Engineer: How does an antibody grip a mostly helical surface that mixes small side chains, exposed backbone and acidic groups? The target is a bacterial XRE family transcriptional regulator.

Its sequence is: MPSKLIPAVAETVKSLRKSSGLTQEELAAAAELDRTYISGIERGVRNVSLSSIEKLSNALSMTLPDFFDELRNVLIQRDAD

The starting Fv is: VH: EVQLVQSGAEVKKPGASVKVSCKASGYTENQGQVYWVRQAPGQGLEWIGEINILISKTNFNEKFKSRATLTVDTSTSTAYLELSSLRSEDTAVYYCARDLFMSYWGQGTLVTVSS VL: DIQMTQSPSSLSASVGDRVTITCKASQNIDRWLAWFQQKPGKAPKGLIRSANILQSGVPSRFSGSGSGTDFTLTISSLQPEDFATYYCQQKNEIPMTFGQGTKVEIK

Co-folded model of the target and the binder:
Amino acid sequence: MPSKLIPAVAETVKSLRKSSGLTQEELAAAAELDRTYISGIERGVRNVSLSSIEKLSNALSMTLPDFFDELRNVLIQRDAD
Amino acid sequence: EVQLVQSGAEVKKPGASVKVSCKASGYTENQGQVYWVRQAPGQGLEWIGEINILISKTNFNEKFKSRATLTVDTSTSTAYLELSSLRSEDTAVYYCARDLFMSYWGQGTLVTVSS
Amino acid sequence: DIQMTQSPSSLSASVGDRVTITCKASQNIDRWLAWFQQKPGKAPKGLIRSANILQSGVPSRFSGSGSGTDFTLTISSLQPEDFATYYCQQKNEIPMTFGQGTKVEIK
């Protein structure tokens, strides 16, 4: 069964990064992660760790509940397809 | 609680510069995006630009790009907007706002430009 | 630049009324639309982000809907503290742009 969560996280991270006006390199620098890790997340080919979600949320200037609210919206939207 | 306190009102002549400060308290160490917005008297809101505190990246409304400078001092948790070559149409209340969703706003700084 | 057009520019309403404000973008902004409330002499206050997510502490009588180019802010039962000016804002691309505002006045 293909994952629903991995592509939803990919879309969420990509959308929030763009809304922040950041490149993948800039988000990676702010989150202290590799750019290739960010790229892998956004392409839906990486199963992101919980600690990485926390680093990303901090770098995007969001609380964790705010990040998961955005992810919830993406999941709802994708289910409507 | 996150609070943003801006510097006091300014009166300037055309051609001068102004520097508005925005000090944050109660915010986490990864301080994120700072947005600058202005509002001329009786008018709506106009985005000036933004700075990412973590990596010092700026984005500007092209209208202001040649005259605006955004900086941060992370040791004091203070962001600055400097606007040069002031004109009478720059008379406005200048706001800072913080976090990705602009959830926290300063009280505003009135800048009056008059001869 | 993406132009944001609000309708109406102003309206008069009574406490308890259902109020609907619309915002139209000049091009597709997906769901990247926010709503702000501003009272005279005060800074704006965030109400809704991402078209339909209520900001923390915002009463449930506020709701947002829409995607693409057409967006709506609804106040289901207007309260005395809701008399203010409302602005939509797009965050899809720079420069971020605001609608011209909708003033909601007491009748």
């Amino acid at each position: 069964m293909p994952s629903k969560l991995i592509p939803a996280v990919a879309e969420t991270v990509k959308s929030l990064r763009k809304s922040s006006g950041l490149t993948q390199e800039e988000l990676a620098a702010a989150a202290e992660l590799d750019r290739t890790y960010i790229s892998g997340i956004e392409r839906g080919v990486r199963n992101v760790s919980l600690s990485s979600i926390e680093k990303l949320s901090n770098a995007l200037s969001m609380t964790l509940p705010d990040f998961f609210d955005e992810l919830r919206n993406v999941l709802i939207q994708r289910d409507a397809d | 609680e996150v609070q943003l306190v801006q510097s006091g009102a300014e009166v300037k002549k055309p051609g001068a510069s102004v520097k508005v400060s925005c000090k944050a308290s109660g915010y986490t160490e990864n301080q994120g995006q700072v947005y600058w917005v202005r509002q001329a008297p009786g008018q709506g809101l106009e985005w000036i630009g933004e700075i990412n505190i973590l990596i010092s990246k700026t984005n500007f409304n092209e209208k202001f790009k040649s005259r605006a400078t955004l900086t941060v001092d992370t040791s004091t948790s203070t962001a600055y907007l400097e606007l040069s070559s002031l004109r009478s149409e720059d008379t406005a209340v200048y706001y800072c706002a913080r976090d990705l969703f602009m959830s926290y706003w300063g009280q505003g700084t009135l800048v009056t430009v008059s001869s | 630049d993406i132009q944001m057009t609000q309708s109406p520019s102003s309206l008069s309403a009574s406490v308890g009324d259902r109020v609907t404000i619309t915002c139209k973008a000049s091009q597709n902004i997906d769901r990247w639309l926010a709503w702000f409330q501003q009272k005279p002499g005060k800074a704006p206050k965030g109400l809704i982000r991402s078209a339909n997510i209520l900001q923390s502490g915002v009463p449930s009588r506020f709701s947002g809907s829409g995607s693409g180019t057409d967006f709506t802010l609804t106040i289901s039962s207007l309260q005395p503290e809701d008399f203010a000016t409302y602005y939509c804002q797009q965050k899809n691309e720079i420069p971020m742009t605001f609608g011209q505002g909708t003033k909601v006045e007491i009748k």

Analyst: It has to cover nonpolar patches while giving buried polar groups a partner. All structures and binding changes here are computed, not measured. Numbering is sequential along each chain. Antibody residues carry HC or LC for heavy or light chain, and unmarked residues are the target's. The template is the best design so far.

Engineer: Is HC L100V, in CDR-H3, worth pursuing for binding?

Analyst: Not for binding; the prediction is about the same, so the template stays. Leucine lies against Ser20 and Met62, while the shorter valine meets Ser19. The pose shifts, and contacts gained elsewhere may offset those lost.

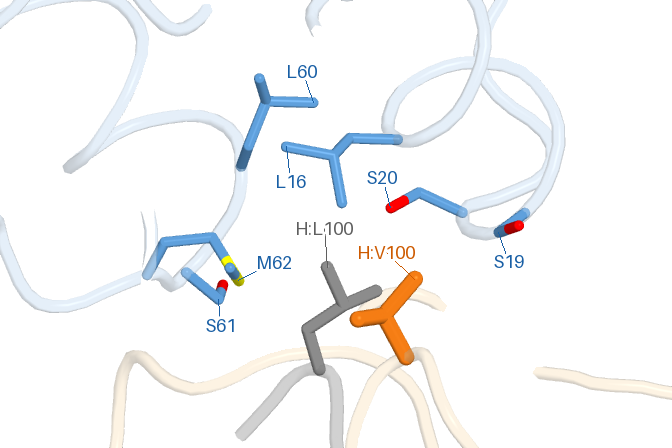
HC L100V near Ser19, Ser20 and Met62, with the old side chain gray, the new one orange and target residues blue. In every panel, a dashed line is a polar contact in that particular model; the description keeps to bonds found in a majority of the models.

Engineer: Predict the consequence of LC I53Y, in CDR-L2.

Analyst: Probably no change in engagement, and isoleucine stays. It covers Asp69, Glu70 and Asn73, whereas the bulkier tyrosine keeps only Asn73 in a shifted pose.

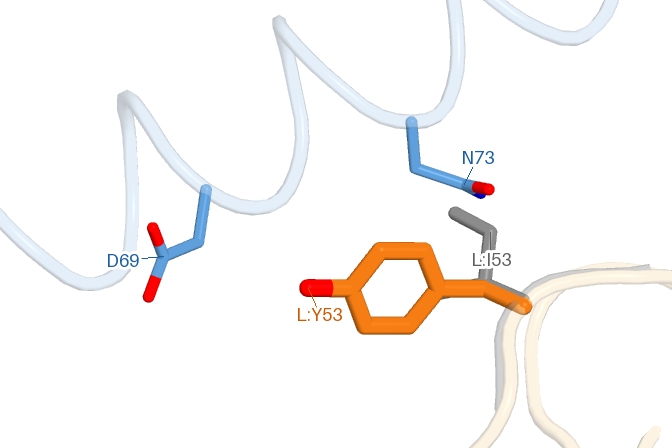
LC I53Y beside Asp69 and Asn73, with the old binder overlaid on the new pose.

Engineer: Does HC N30R, in CDR-H1, strengthen binding?

Analyst: No; predicted binding roughly matches the template, which stands. Asparagine only grazes Asn58, and arginine finds no steady partner for its charge.

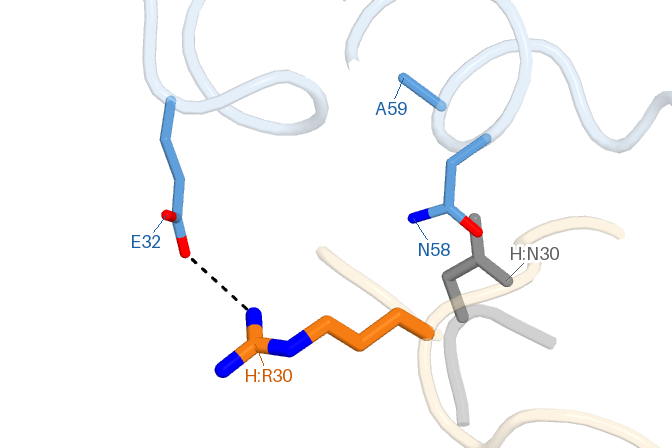
HC N30R near Glu32, Asn58 and Ala59.

Engineer: If LC K91L, in CDR-L3, were built, would it beat the template?

Analyst: Probably not; it is expected to fall short. Lysine only brushes Ser19, and the leucine variant's pose is too uncertain for contacts to explain the loss.

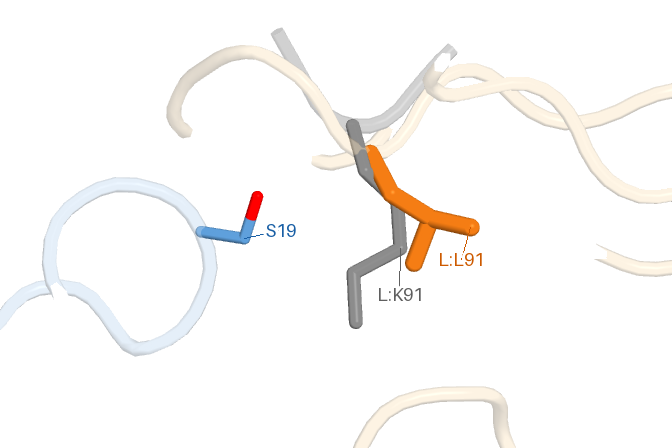
LC K91L beside Ser19.

Engineer: Is HC Q33L, in CDR-H1, worth synthesizing for tighter binding?

Analyst: Yes, it is predicted to bind better and becomes the template. Glutamine's hydrogen bond to the Ser20 backbone goes, but the residue's own backbone still bonds to Ser61, and leucine now rests against that serine. A snug nonpolar fit may be worth more here than an amide that must shed water to bind.

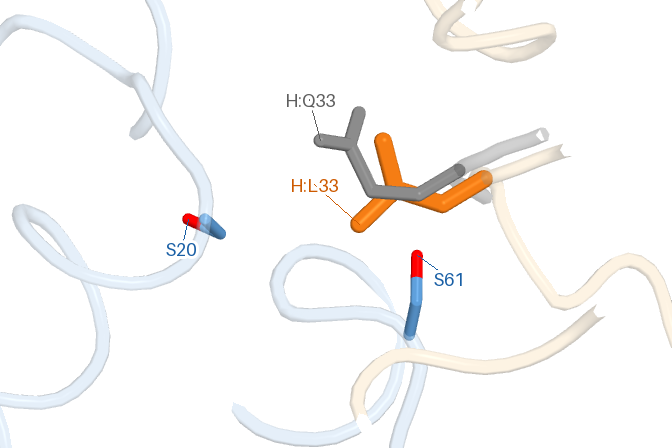
HC Q33L beside Ser20 and Ser61.

Engineer: Is LC K91G worth pursuing?

Analyst: No, it is predicted to bind worse. Both residues merely skim Ser19. HC Gln31 gains contact with Ser61, but HC Phe101 and LC Ile53 lose Glu70, so lysine may help position its neighbours.

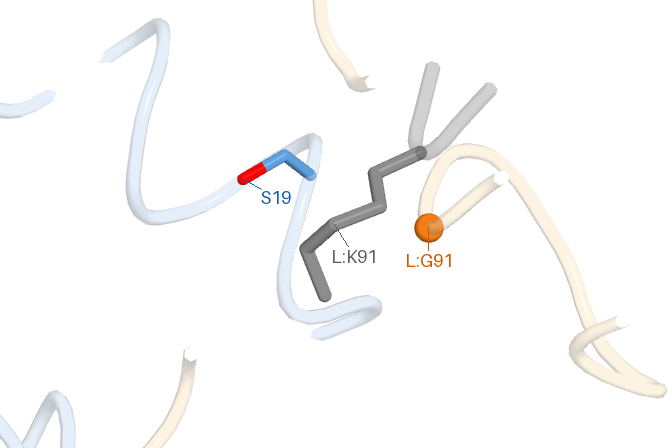
LC K91G beside Ser19.

Engineer: What would HC Q31L, in CDR-H1, do to engagement?

Analyst: Probably strengthen it, and this variant is the new template. Glutamine has no steady contact, and leucine only just reaches Ser61. HC Asn30 gains a hydrogen bond to Asn58, so the benefit may come indirectly, through how the loop sits.

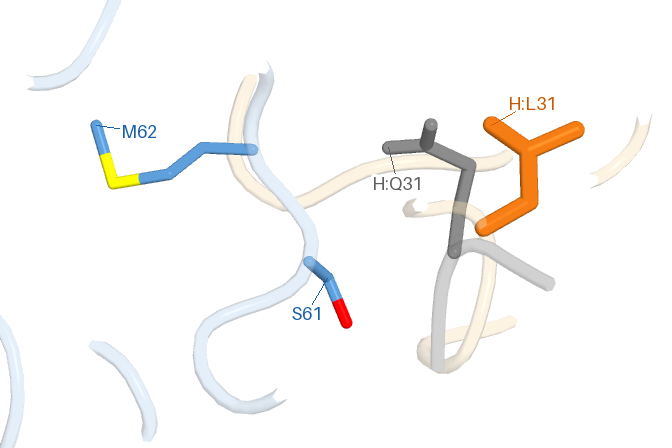
HC Q31L near Ser61 and Met62.

Engineer: Does HC D99G, in CDR-H3, bring stronger binding?

Analyst: No, predicted binding weakens sharply. Aspartate sits near the like-charged Asp66, while glycine has no steady contact. The pose shifts, and despite some new contacts, HC Asn30 loses its hydrogen bonds to Asn58 and Met62. Glycine's flexibility may cost more in loop shape than removing the repulsion saves.

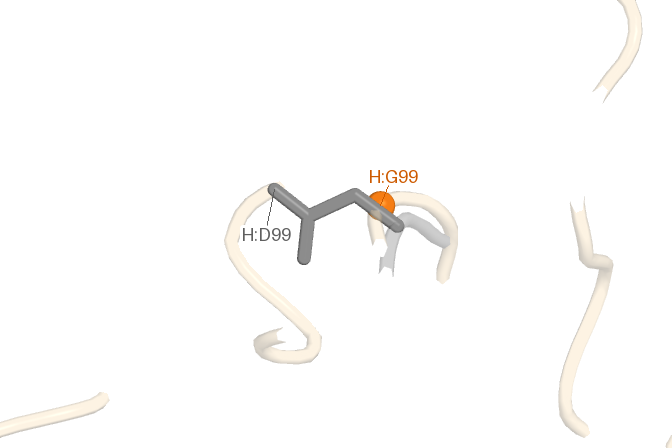
HC D99G, with the old binder overlaid on the new pose and no target residue close enough to draw.

Engineer: Would LC R49Y, in the framework, beat the template?

Analyst: Probably not; it is predicted to bind less well. Arginine forms salt bridges with Asp66, Asp69 and Glu70. Tyrosine still touches and hydrogen-bonds to Asp66, but a neutral ring cannot balance that acidic cluster, which likely explains the drop.

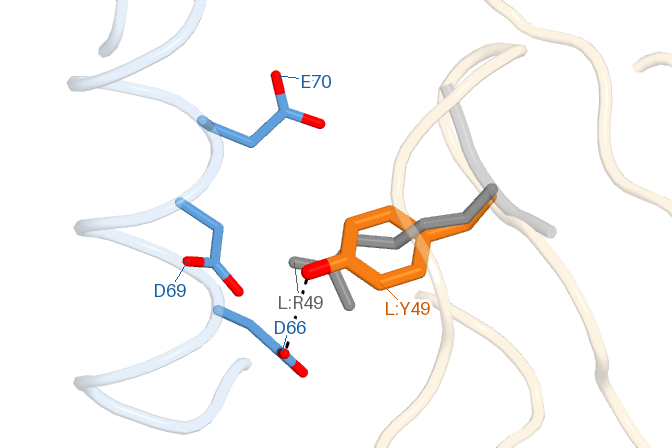
LC R49Y facing Asp66, Asp69 and Glu70.

Engineer: Is HC L54F, in CDR-H2, worth making?

Analyst: No, it probably binds far worse. Leucine rests on Ala30, and phenylalanine extends to Asn58 and Ala59 as well. The added contacts don't explain the loss, though a rigid ring may fit this spot poorly.

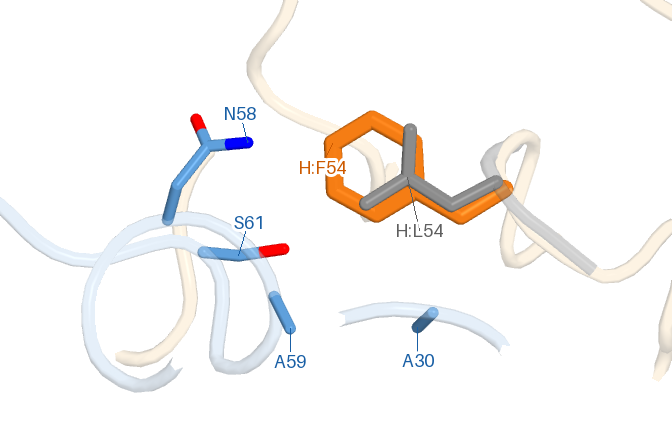
HC L54F near Ala30, Asn58 and Ala59.

Engineer: Is HC L100I worth pursuing?

Analyst: No, the prediction is worse. In this template leucine contacts Ser20 and Ser61, with a backbone-to-backbone hydrogen bond to Ser61. Isoleucine keeps that bond but trades Ser20 for Met62. Valine also leaves Ser20 without a penalty in the starting design, so the cause is unclear.

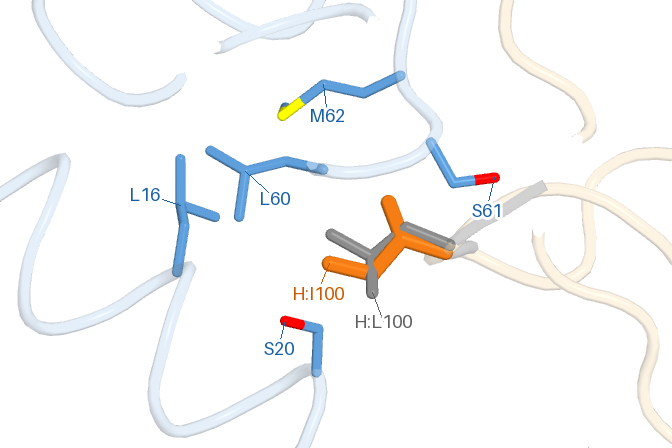
HC L100I among Ser20, Ser61 and Met62.

Engineer: Predict the consequence of LC K91L on the current template.

Analyst: Probably much weaker engagement. Here lysine's side chain hydrogen-bonds to the Ser19 backbone, while leucine can bond to Ser19 only through its own backbone. Given the glycine result too, this position seems to need lysine's reach or charged tip.

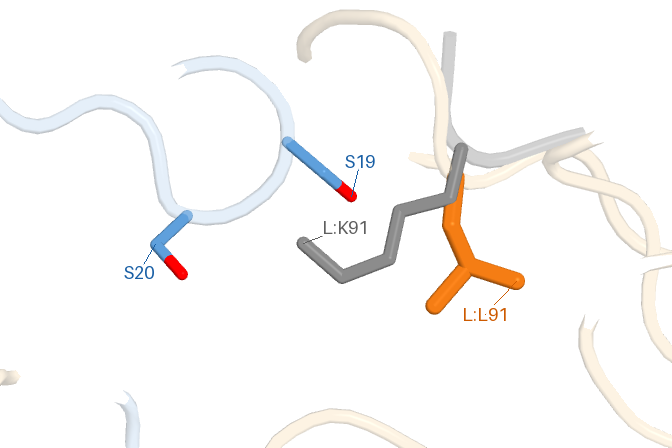
LC K91L near Ser19 and Ser20.

Engineer: Does HC L100F tighten binding?

Analyst: No; it is predicted to be about level, so leucine stays. Phenylalanine keeps the Ser20 and Ser61 contacts and adds Leu16, Ser19 and Met62. Elsewhere, hydrogen bonds form to Ser15 and Ser19, while LC Arg49 loses one to the Asp66 backbone. The ring appears to fit without net benefit.

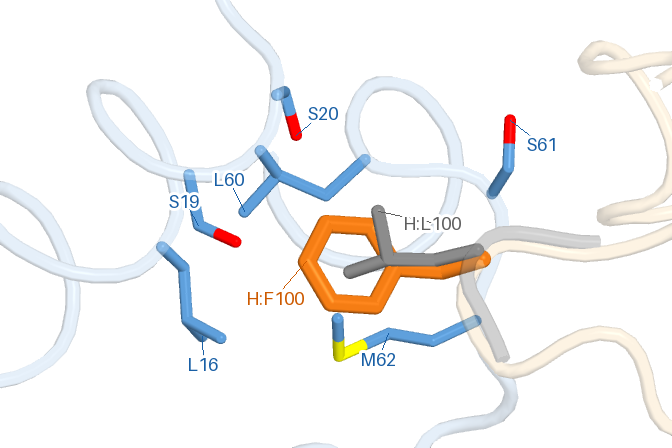
HC L100F among Leu16, Ser19, Ser20, Ser61 and Met62.

Engineer: If HC I55T, in CDR-H2, were built, would it outperform the template?

Analyst: Probably not; it is expected to fall far short. Isoleucine sits against Glu26 and Ala30, whereas threonine only grazes those and Leu22. The smaller, polar side chain likely leaves this patch poorly covered.

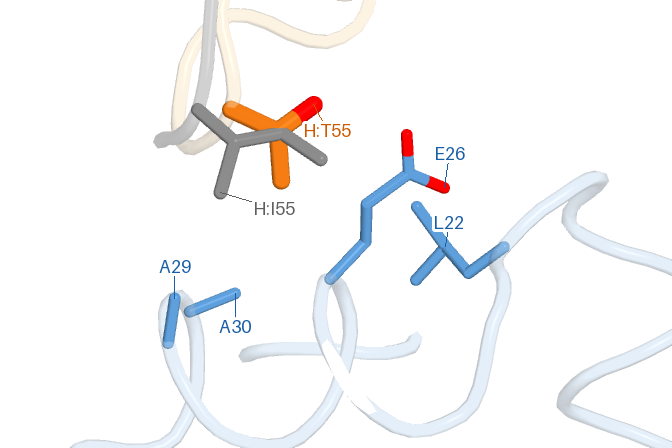
HC I55T near Leu22, Glu26 and Ala30.

Engineer: Is HC I55H worth synthesizing?

Analyst: No, it probably binds much worse. Histidine leaves Glu26 and Ala30 to touch Leu22 and hydrogen-bond to the Ala59 backbone. HC Asn30 also loses its bonds to Asn58 and Met62. Both replacements suggest that nonpolar contact along this helix matters.

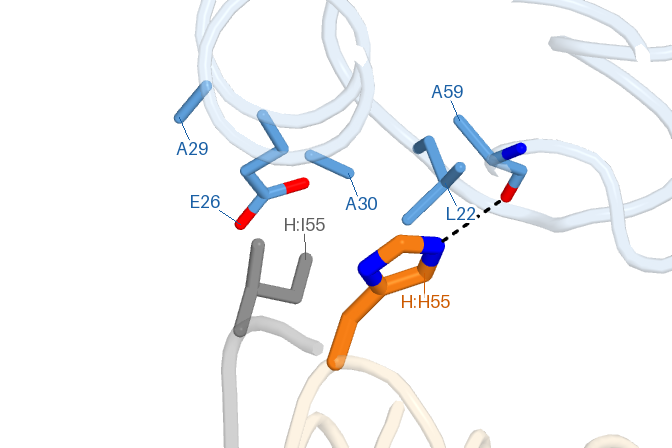
HC I55H among Leu22, Glu26, Ala30 and Ala59.

Engineer: Is HC N52H, in CDR-H2, worth pursuing?

Analyst: Yes, it is predicted to bind better and takes over as the template. Asparagine is only in light contact with Leu22 and Ala59. Histidine lies against Ser20 and Leu22 and hydrogen-bonds to the Ser20 backbone, while HC Asn59 gains a bond to the Gly21 backbone. The ring plausibly fills space and satisfies a polar group at once.

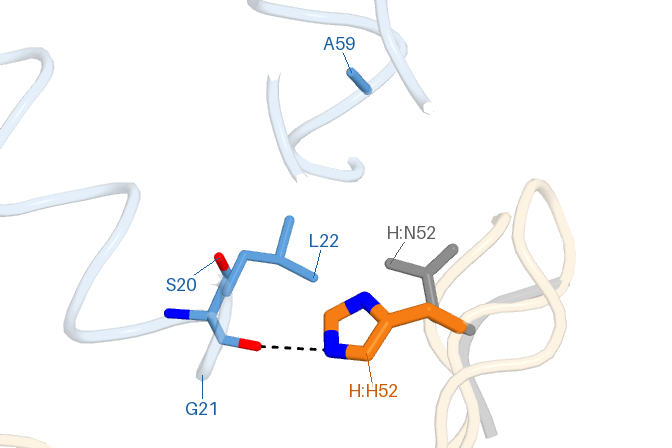
HC N52H beside Ser20, Gly21 and Leu22.

Engineer: How would HC L54M affect engagement?

Analyst: Probably little change, so leucine stays. Its contact with Ala30 gives way to methionine's glancing touches on Ala30, Asn58 and Ala59. HC Asn30 loses bonds to Asn58 and Met62, and HC Leu100 loosens from Ser61, so the contacts don't explain the tie.

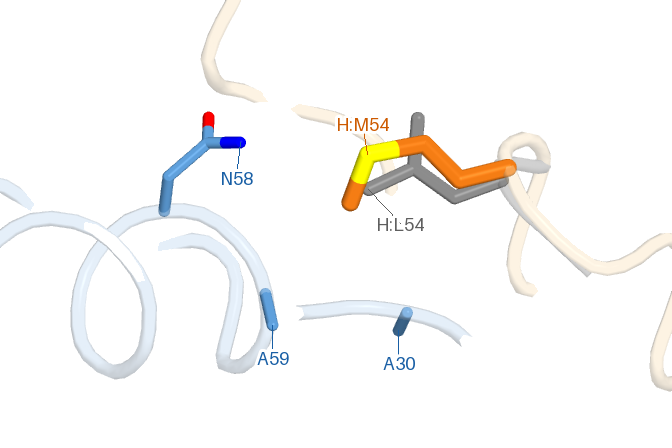
HC L54M near Ala30, Asn58 and Ala59.

Engineer: Which design comes out best overall?

Analyst: The one carrying the mutations HC Q31L, HC Q33L and HC N52H. It is predicted to bind far better than the start, with a confidently modelled interface.

Its sequence is: VH: EVQLVQSGAEVKKPGASVKVSCKASGYTENLGLVYWVRQAPGQGLEWIGEIHILISKTNFNEKFKSRATLTVDTSTSTAYLELSSLRSEDTAVYYCARDLFMSYWGQGTLVTVSS VL: DIQMTQSPSSLSASVGDRVTITCKASQNIDRWLAWFQQKPGKAPKGLIRSANILQSGVPSRFSGSGSGTDFTLTISSLQPEDFATYYCQQKNEIPMTFGQGTKVEIK

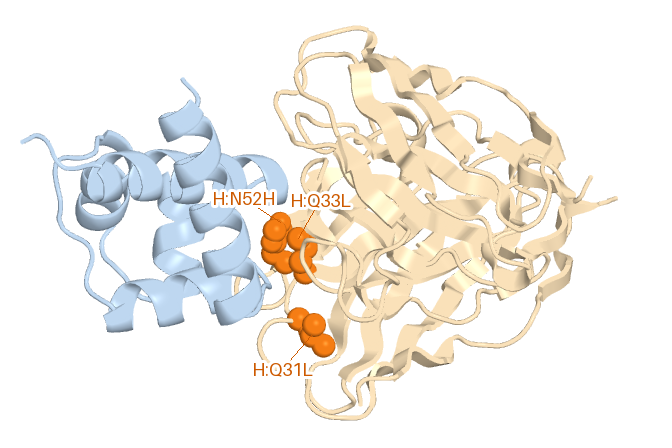
The final complex, with the target pale blue, the binder pale orange and side chains that differ from the start as orange spheres.

Engineer: So what does this target want from a binder?

Analyst: Near Ser61, the predictions favor leucines at HC 31 and 33, alongside backbone hydrogen bonds from HC Gly32, HC Leu33 and HC Leu100. HC Asn30 bonds to Asn58 and Met62. The Ser20 to Leu22 stretch suits side chains that can bond to its backbone, namely HC His52, HC Lys57 and HC Asn59, with the lysine also pairing with Glu26.

Around Ala30 they favor aliphatic side chains: isoleucine at HC 55, and leucine or methionine at HC 54. The acidic cluster suits a positive charge at LC 49, flanked by HC Phe101 and LC Ile53. LC Trp32 covers Ser15 and Leu16, though no variant tests it.

They favor keeping LC Lys91 and HC Asp99, however unpromising their direct contacts look. They argue against polar replacements at HC 55, phenylalanine at HC 54, isoleucine at HC 100 and neutral tyrosine at LC 49. Touching more of the target does not by itself improve predicted binding.